# Substitutions in a minibinder against glutamine amidotransferase

The target is a glutamine amidotransferase from Alcaligenaceae.

Target sequence: MLDRSDLPVLILHTGNPNAKLSERFGGYAHFMQAAAGLDDDDVHIVPVYKGARPLAPQHYRAALITGSPANVTDHDAWGEETAVWLRQAAQDELPMFGICYGHQLLAHALGGRVDYNPAGREVGTRQLECSADDPLLEGLPRAFPVQTMHEQTVVELPPGARSLAATAMDGNQLLRMSPNIVSSQFHPEFAVDFMREHLGLYADVYAREKIDAGQLAGELRDTPESASLLRRFLQLYASRAPLAA

Starting binder: MKMEKKIKDLIQFIQNVKDLTEAFLSVLKNILKYGKDPKESEKKIKDLIKDFFRKLNEIIEEYERK

Here is the predicted structure of the unmutated complex.
């Protein structure tokens, strides 16, 4: 069995928010690094959406896969190439956590299916209802708020995957795909100030979809249980070795 | 223009080599900093070197096809 505790965490960087949001808040890879509690020495960020490629999975302690404005269903070449890597990583039992696009790409890679959410776009702070016991959720309430921002969803689970939690609009908000692989449609890495600015920026777009961004901005709440999930995941499945003597 | 495309392709090739080298150094640095068993560290470094050269050859072949 490969001991991975002396290897870096890979972040598969799949995209960034709108340029105005990126200038103010940074990019999705750094959101994920911060939420995971990783120092710069502990992480290697690979911008796969620009065509960069990670090393083989055996060189990493875990992989974290960011969200993206891209759609899995567009089958971008870099996305399909990343899905091939994810399938190999799953066979190699690499611990992995995918968020939003990353959650959908993992599902696609492992034999599930992604499509537009029949219930429409989900955005804002929403109530997550947990439906199963899981080590990742130990000690957390059965319901807690989460930040959402997606119009696609996993519509067909990969073989052997289970849903652990849902919102009213999406039954597959938190998936256990294997002993080492978890993914969320919701965003543990998003803070209220980012969500508020996003809703303001996209208010006209959302109005055309009959989404009241102003009302949603007023209903935003901190999501501390959600924000803890990446650190909990790494502690459980991908713990770091102490410094060598 | 043919020259502009050649320069763009060369820049992309160099960027791909740079990205690969940074990935190699990141993994190597972690093994050296955190590795406890010299035999396991040596094996990981040998595998890393093999993967590095395999990926470098792929980058070279892609560039040569352009």
């Amino acid at each position: 069995m490969l001991d991975r505790s002396d290897l870096p965490v890979l972040i598969l960087h799949t995209g960034n928010p709108n340029a105005k949001l990126s200038e103010r808040f940074g990019g999705y890879a750094h959101f994920m690094q911060a939420a995971a509690g990783l120092d710069d020495d502990d992480v290697h960020i690979v911008p796969v959406y620009k065509g960069a490629r990670p090393l083989a999975p055996q060189h990493y302690r875990a992989a974290l896969i960011t969200g993206s404005p891209a759609n899995v269903t567009d089958h971008d070449a870099w996305g399909e190439e990343t899905a091939v890597w994810l399938r190999q990583a799953a066979q190699d039992e690499l611990p992995m956590f995918g968020i939003c696009y990353g959650h959908q790409l993992l599902a696609h890679a492992l034999g599930g299916r992604v499509d537009y959410n029949p219930a429409g776009r989900e955005v804002g702070t929403r109530q997550l209802e947990c439906s199963a016991d899981d080590p990742l959720l130990e000690g957390l309430p059965r319901a807690f708020p989460v930040q959402t921002m997606h119009e696609q969803t996993v519509v067909e689970l990969p073989p052997g995957a289970r849903s652990l939690a849902a919102t009213a609009m999406d039954g597959n908000q938190l998936l256990r795909m294997s002993p080492n692989i978890v993914s969320s449609q919701f965003h543990p890495e998003f803070a209220v100030d980012f969500m508020r600015e996003h809703l303001g920026l996209y208010a006209d777009v959302y109005a055309r979809e009959k989404i009241d961004a102003g009302q949603l901005a007023g209903e935003l709440r901190d999501t501390p249980e959600s924000a803890s999930l990446l650190r909990r995941f790494l502690q459980l499945y991908a713990s770091r070795a102490p410094l060598a003597a | 223009m043919k020259m502009e495309k050649k320069i763009k392709d060369l820049i992309q090739f160099i960027q791909n080599v740079k990205d690969l080298t940074e990935a190699f150094l990141s993994v190597l640095k972690n093994i050296l900093k955190y590795g406890k068993d010299p035999k396991e560290s040596e094996k990981k470094i040998k595998d890393l070197i093999k993967d590095f050269f395999r990926k470098l050859n792929e980058i070279i072949e892609e560039y040569e096809r352009k």

All structures, gains, losses and neutral effects described here are computed estimates, not measurements.

## The two helices

What happens when the binder's Asn16, in helix 1, changes to Glu?

The substitution is predicted to be neutral, so the starting design remains the reference, on which each mutant is built and judged. Asn16 has no stable partner, and Glu16 only grazes the target's Arg53.

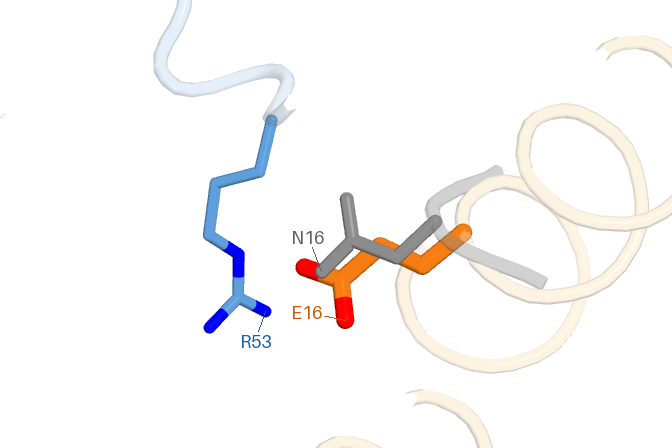
Asn16 to Glu beside target Arg53, with the old side chain gray, the new one orange and target residues blue. Only one of the repeated predictions is pictured each time, with dashes for its possible hydrogen bonds; the text counts only contacts that most of the models share.

What about Lys33 to Phe in helix 1, with Lys44 to Phe, Lys55 to Arg and Glu62 to Asn in helix 2?

The modelled interaction gets much weaker, and the mutant cannot be placed reliably. In the reference, Lys33, Lys44 and Glu62 form salt bridges with the target's Asp41, Asp6 and Arg53, respectively. Their uncharged replacements cannot, which may explain the loss.

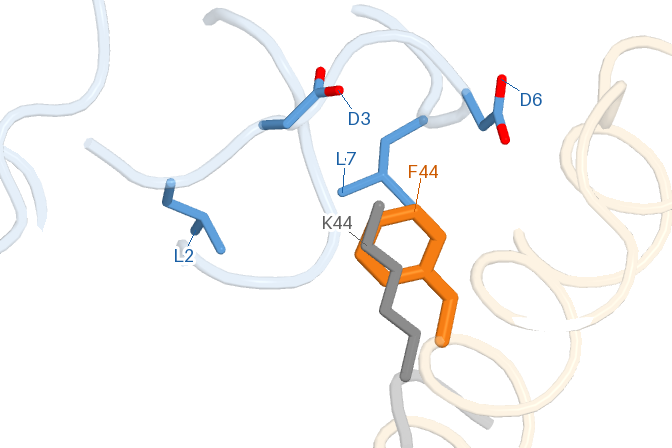
Lys44 to Phe, with target Leu2, Asp3, Asp6 and Leu7.

How does Phe24 to His in helix 1 fare alongside Ser41 to Val, Leu48 to Asn and Lys55 to Met in helix 2?

This set is predicted to be deleterious. His24 and Met55 both settle against the target's Leu55, but polar Asn48 gives up the leucine's packing on target His59. Binder Asp51 also trades its hydrogen bond to target Ala56 for one to Gln58. No single substitution can be blamed.

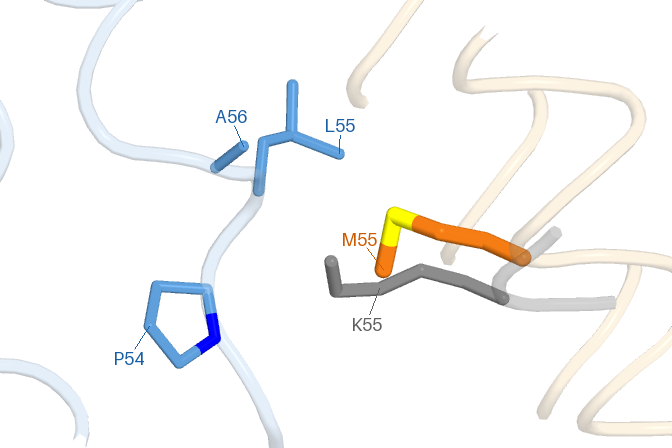
Lys55 to Met, with target Pro54, Leu55 and Ala56.

What follows from Leu20 to Ile, Asn30 to Asp, Ser41 to Met and Asp51 to Asn, spread over both helices?

A much weaker modelled interaction results, with the binder repositioned. Asn30 originally hydrogen-bonds to the target's Arg240 and Asp41 backbone, whereas Asp30 meets Thr73 and His75. Aspartate lacks the amide that donates a hydrogen bond, a possible contributor. Binder position 51 also loses its bonds to target Ala56 and His59.

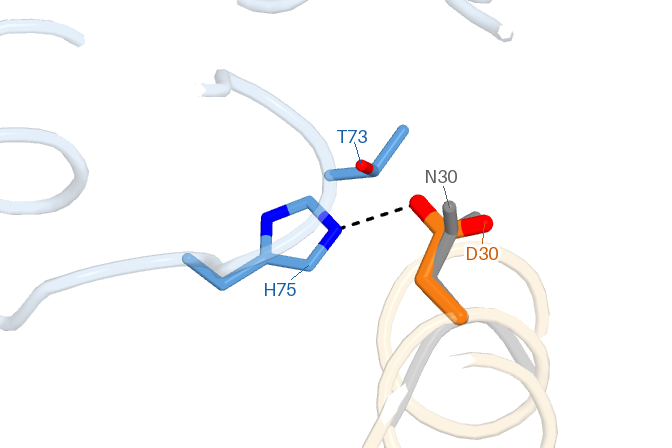
Asn30 to Asp near target Thr73 and His75, with the old binder laid onto the new pose.

What does Ala23 to Tyr do in helix 1?

It is predicted to be strongly deleterious, leaving no dependable binding arrangement. The small alanine nestles against the target's His44 and Leu55, where an aromatic ring probably does not fit.

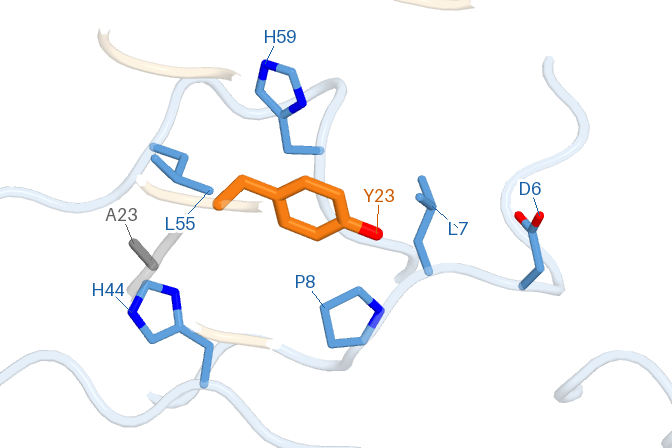
Ala23 to Tyr, with target residues including His44, Leu55 and His59.

## The connecting loop and its flanking helices

Does Lys36 to Glu, in the binder's loop, matter?

Yes, the modelled interaction gets weaker. Both side chains merely brush the target's Pro242, so direct contacts do not explain the result.

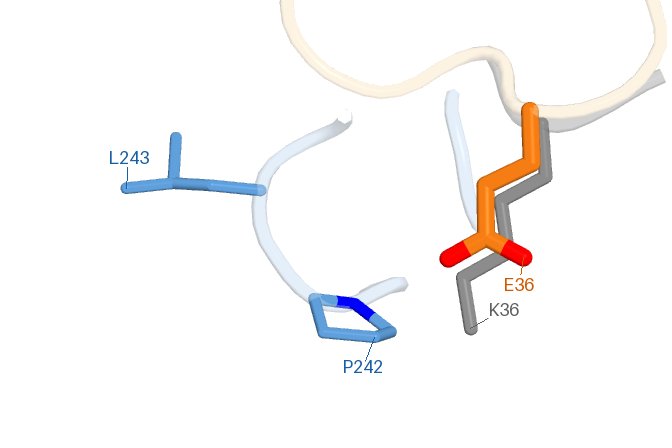
Lys36 to Glu, with target Pro242 and Leu243.

How do the helices respond to Glu22 to Met, Ala23 to Gln, Asn30 to Trp and Leu48 to Ser?

The predicted effect is severely deleterious, and the binder's position becomes uncertain. Larger residues at 23 and 30 may crowd the interface. Tryptophan is also unlikely to reproduce Asn30's hydrogen bonds, while Ser48 offers little surface to the target's His59.

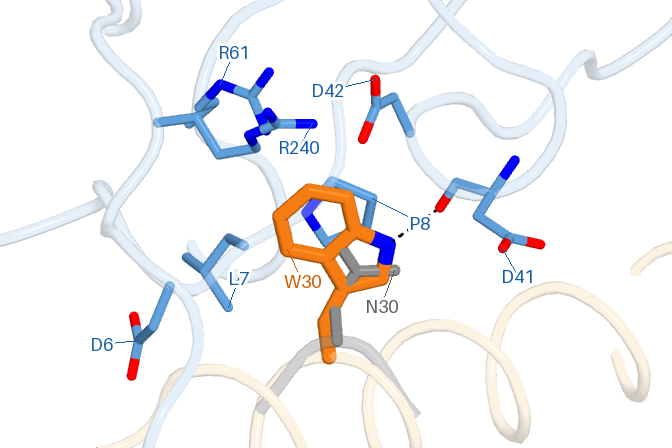
Asn30 to Trp, with target residues including Leu7, Pro8, Asp41 and Arg240.

What if Gly35 to Arg in the loop joins Lys33 to Gln, Lys44 to Ile and Lys55 to Phe?

The modelled interaction weakens sharply, with no trustworthy placement. The lysines that pair with the target's Asp41 and Asp6 are again both removed, a plausible cause that this mutant does not isolate.

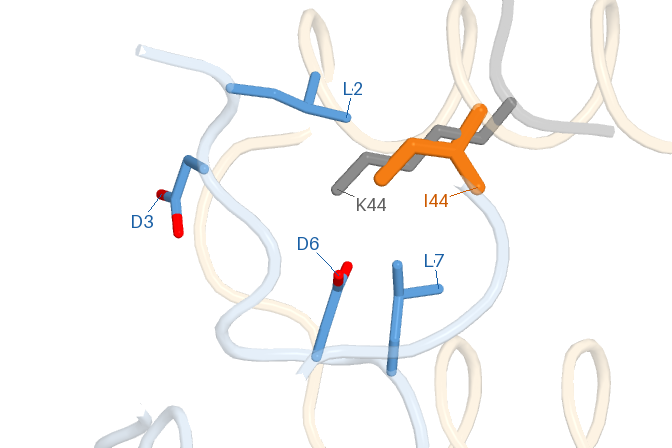
Lys44 to Ile, with target Leu2, Asp3, Asp6 and Leu7.

And Lys33 to Arg, Gly35 to Asn, Lys44 to Phe and Glu62 to Arg?

Together they are predicted to be strongly deleterious. Arg33 keeps the salt bridge to target Asp41, and Asn35 hydrogen-bonds to target Asp6. However, Phe44 exchanges the Asp6 salt bridge for packing against target Leu2 and Leu7, and Arg62 puts a positive charge beside target Arg53. The disrupted charge pairs seem to outweigh the gains.

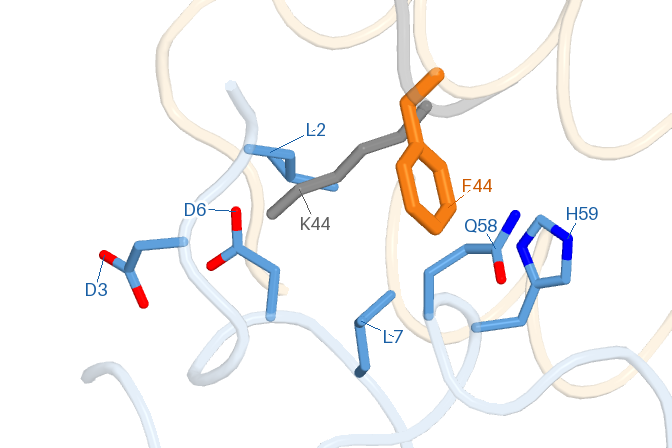
Lys44 to Phe, with target residues including Leu2, Asp6 and Leu7.

What comes of Lys36 to Pro in the loop, with Glu22 to Gly, Asp47 to Ser and Glu62 to Gln?

The modelled interaction gets weaker. Ser47 gains a hydrogen bond to target Gln58, but Gln62 loses the salt bridge to target Arg53. Glycine may also destabilize helix 1.

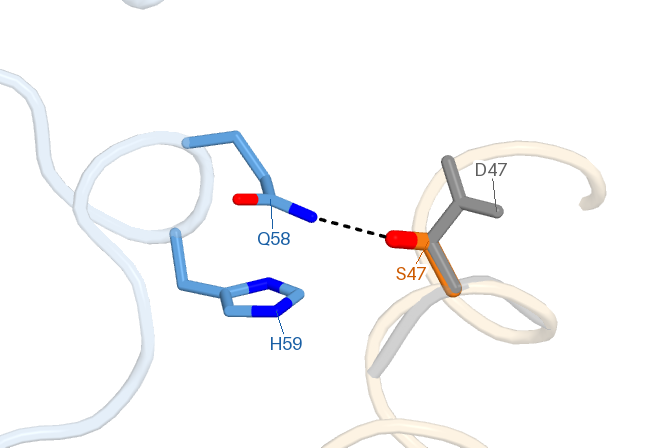
Asp47 to Ser, with target Gln58 and His59.

## The helical faces and the target's His44 and Arg53

What is the effect of Glu22 to Asp alone?

It is predicted to be neutral. Either acid sits on helix 1 in only glancing contact with the target's His44, so shortening it apparently costs little.

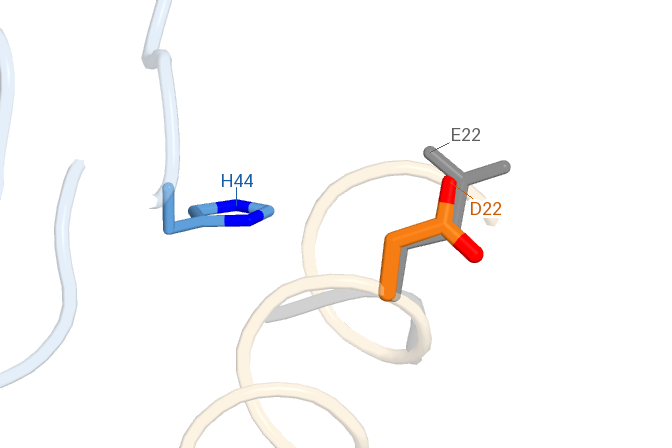
Glu22 to Asp, with target His44.

How about Glu22 to Ser, Tyr34 to Gln, Ser41 to His and Asp51 to Leu?

The modelled interaction becomes far weaker, and no convincing complex emerges. In the reference, Tyr34 ends helix 1 against the target's Asp6, Arg240, Ala241 and Leu243, while Asp51 hydrogen-bonds to target His59 and the Ala56 backbone. Losing either the ring or the carboxylate could contribute.

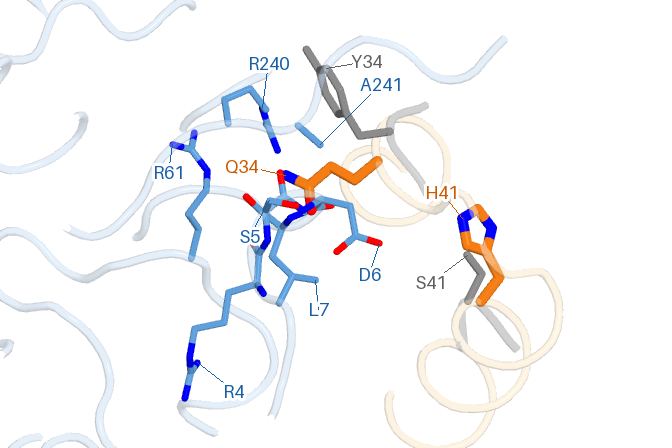
Tyr34 to Gln and Ser41 to His, laid onto the earlier pose near target Asp6, Arg240 and Ala241.

What does Lys55 to Arg do by itself?

The modelled interaction is essentially unchanged. Arg55 lies against the target's Arg53 and hydrogen-bonds to its backbone, but repulsion between their charges may cancel the benefit. This suggests that the earlier mutant containing Arg55 suffers mainly from its other substitutions.

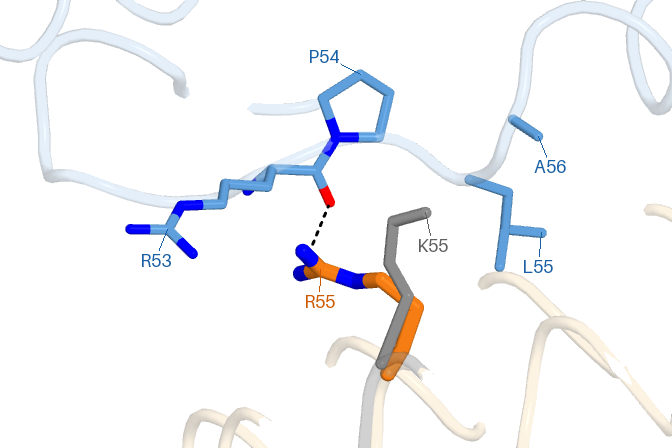
Lys55 to Arg, with target Arg53, Pro54, Leu55 and Ala56.

How does Ala23 to Ser fare?

It is predicted to be beneficial, and this mutant replaces the starting design as the reference. Ser23 stays against the target's Leu55 and hydrogen-bonds to His44 through both side chain and backbone. Unlike tyrosine, serine seems small enough to add a polar group without crowding.

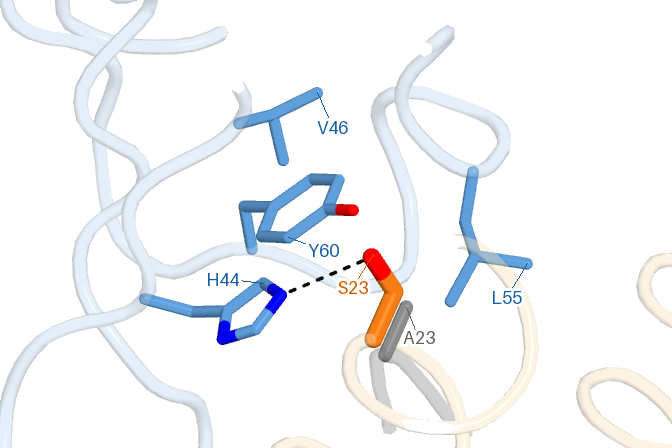
Ala23 to Ser, with target His44, Val46, Leu55 and Tyr60.

With Ser23 in place, does Ile59 to Leu in helix 2 matter?

The prediction is neutral, so Ile59 stays. These similarly sized hydrophobic residues both just skim the target's Arg53.

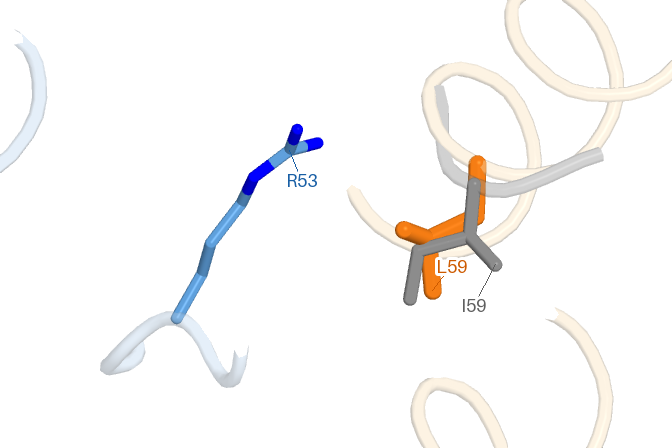
Ile59 to Leu, with target Arg53.

What happens with Asn16 to Glu, Asp19 to Tyr and Ser26 to Ala in helix 1, plus Lys55 to Ile?

The modelled interaction gets stronger, and all four are kept. Glu16 forms a salt bridge with target Arg53. Tyr19 covers target Pro47 and Lys50 as well as Ala52, which Asp19 already touches, and Ala26 maintains the contact with target His44. Ile55 rests on target Arg53 in addition to Leu55, without lysine's positive charge.

Broader packing and better charge matching are likely reasons, but the credit cannot be divided. Glu16 alone is predicted to be neutral in the starting design.

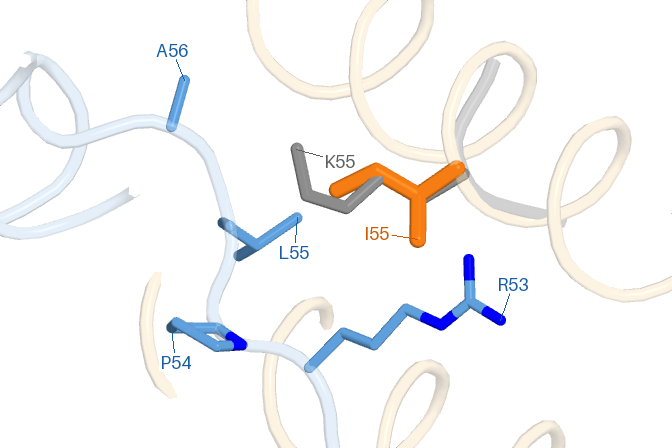
Lys55 to Ile, with target Arg53, Pro54, Leu55 and Ala56.

## The whole interface

The best design combines Asn16 to Glu, Asp19 to Tyr, Ala23 to Ser, Ser26 to Ala and Lys55 to Ile. Its interface is confidently predicted, and its modelled interaction is far stronger than the starting design's.

Final binder: MKMEKKIKDLIQFIQEVKYLTESFLAVLKNILKYGKDPKESEKKIKDLIKDFFRILNEIIEEYERK

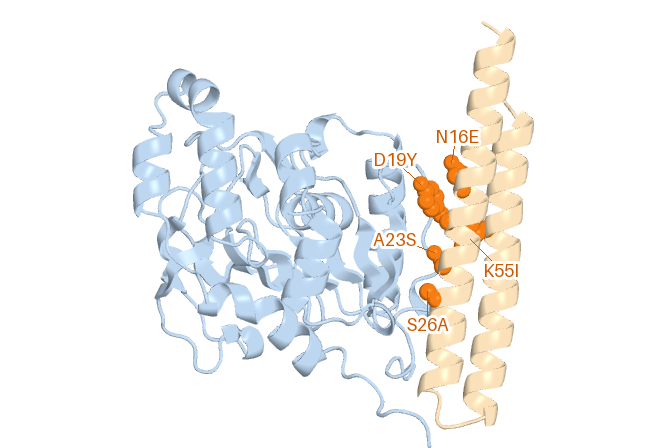
The final complex, with the target pale blue, the binder pale orange and substituted side chains as orange spheres.

What does this target want from a binder?

In helix 1, the predictions favor a small hydrogen-bonding residue at 23, facing target His44. They also favor Glu16, aromatic Tyr19, small Ala26 and, in helix 2, hydrophobic Ile55, as a group.

Evidence from combined substitutions supports keeping positive charges at binder positions 33 and 44 for target Asp41 and Asp6, and an acid at 62 for target Arg53. It likewise supports the binder's amide at 30, aromatic ring at 34, leucine at 48 and carboxylate at 51.

The predictions disfavor bulk at binder position 23, glutamate at 36, and combinations that sacrifice salt bridges, even where new packing appears.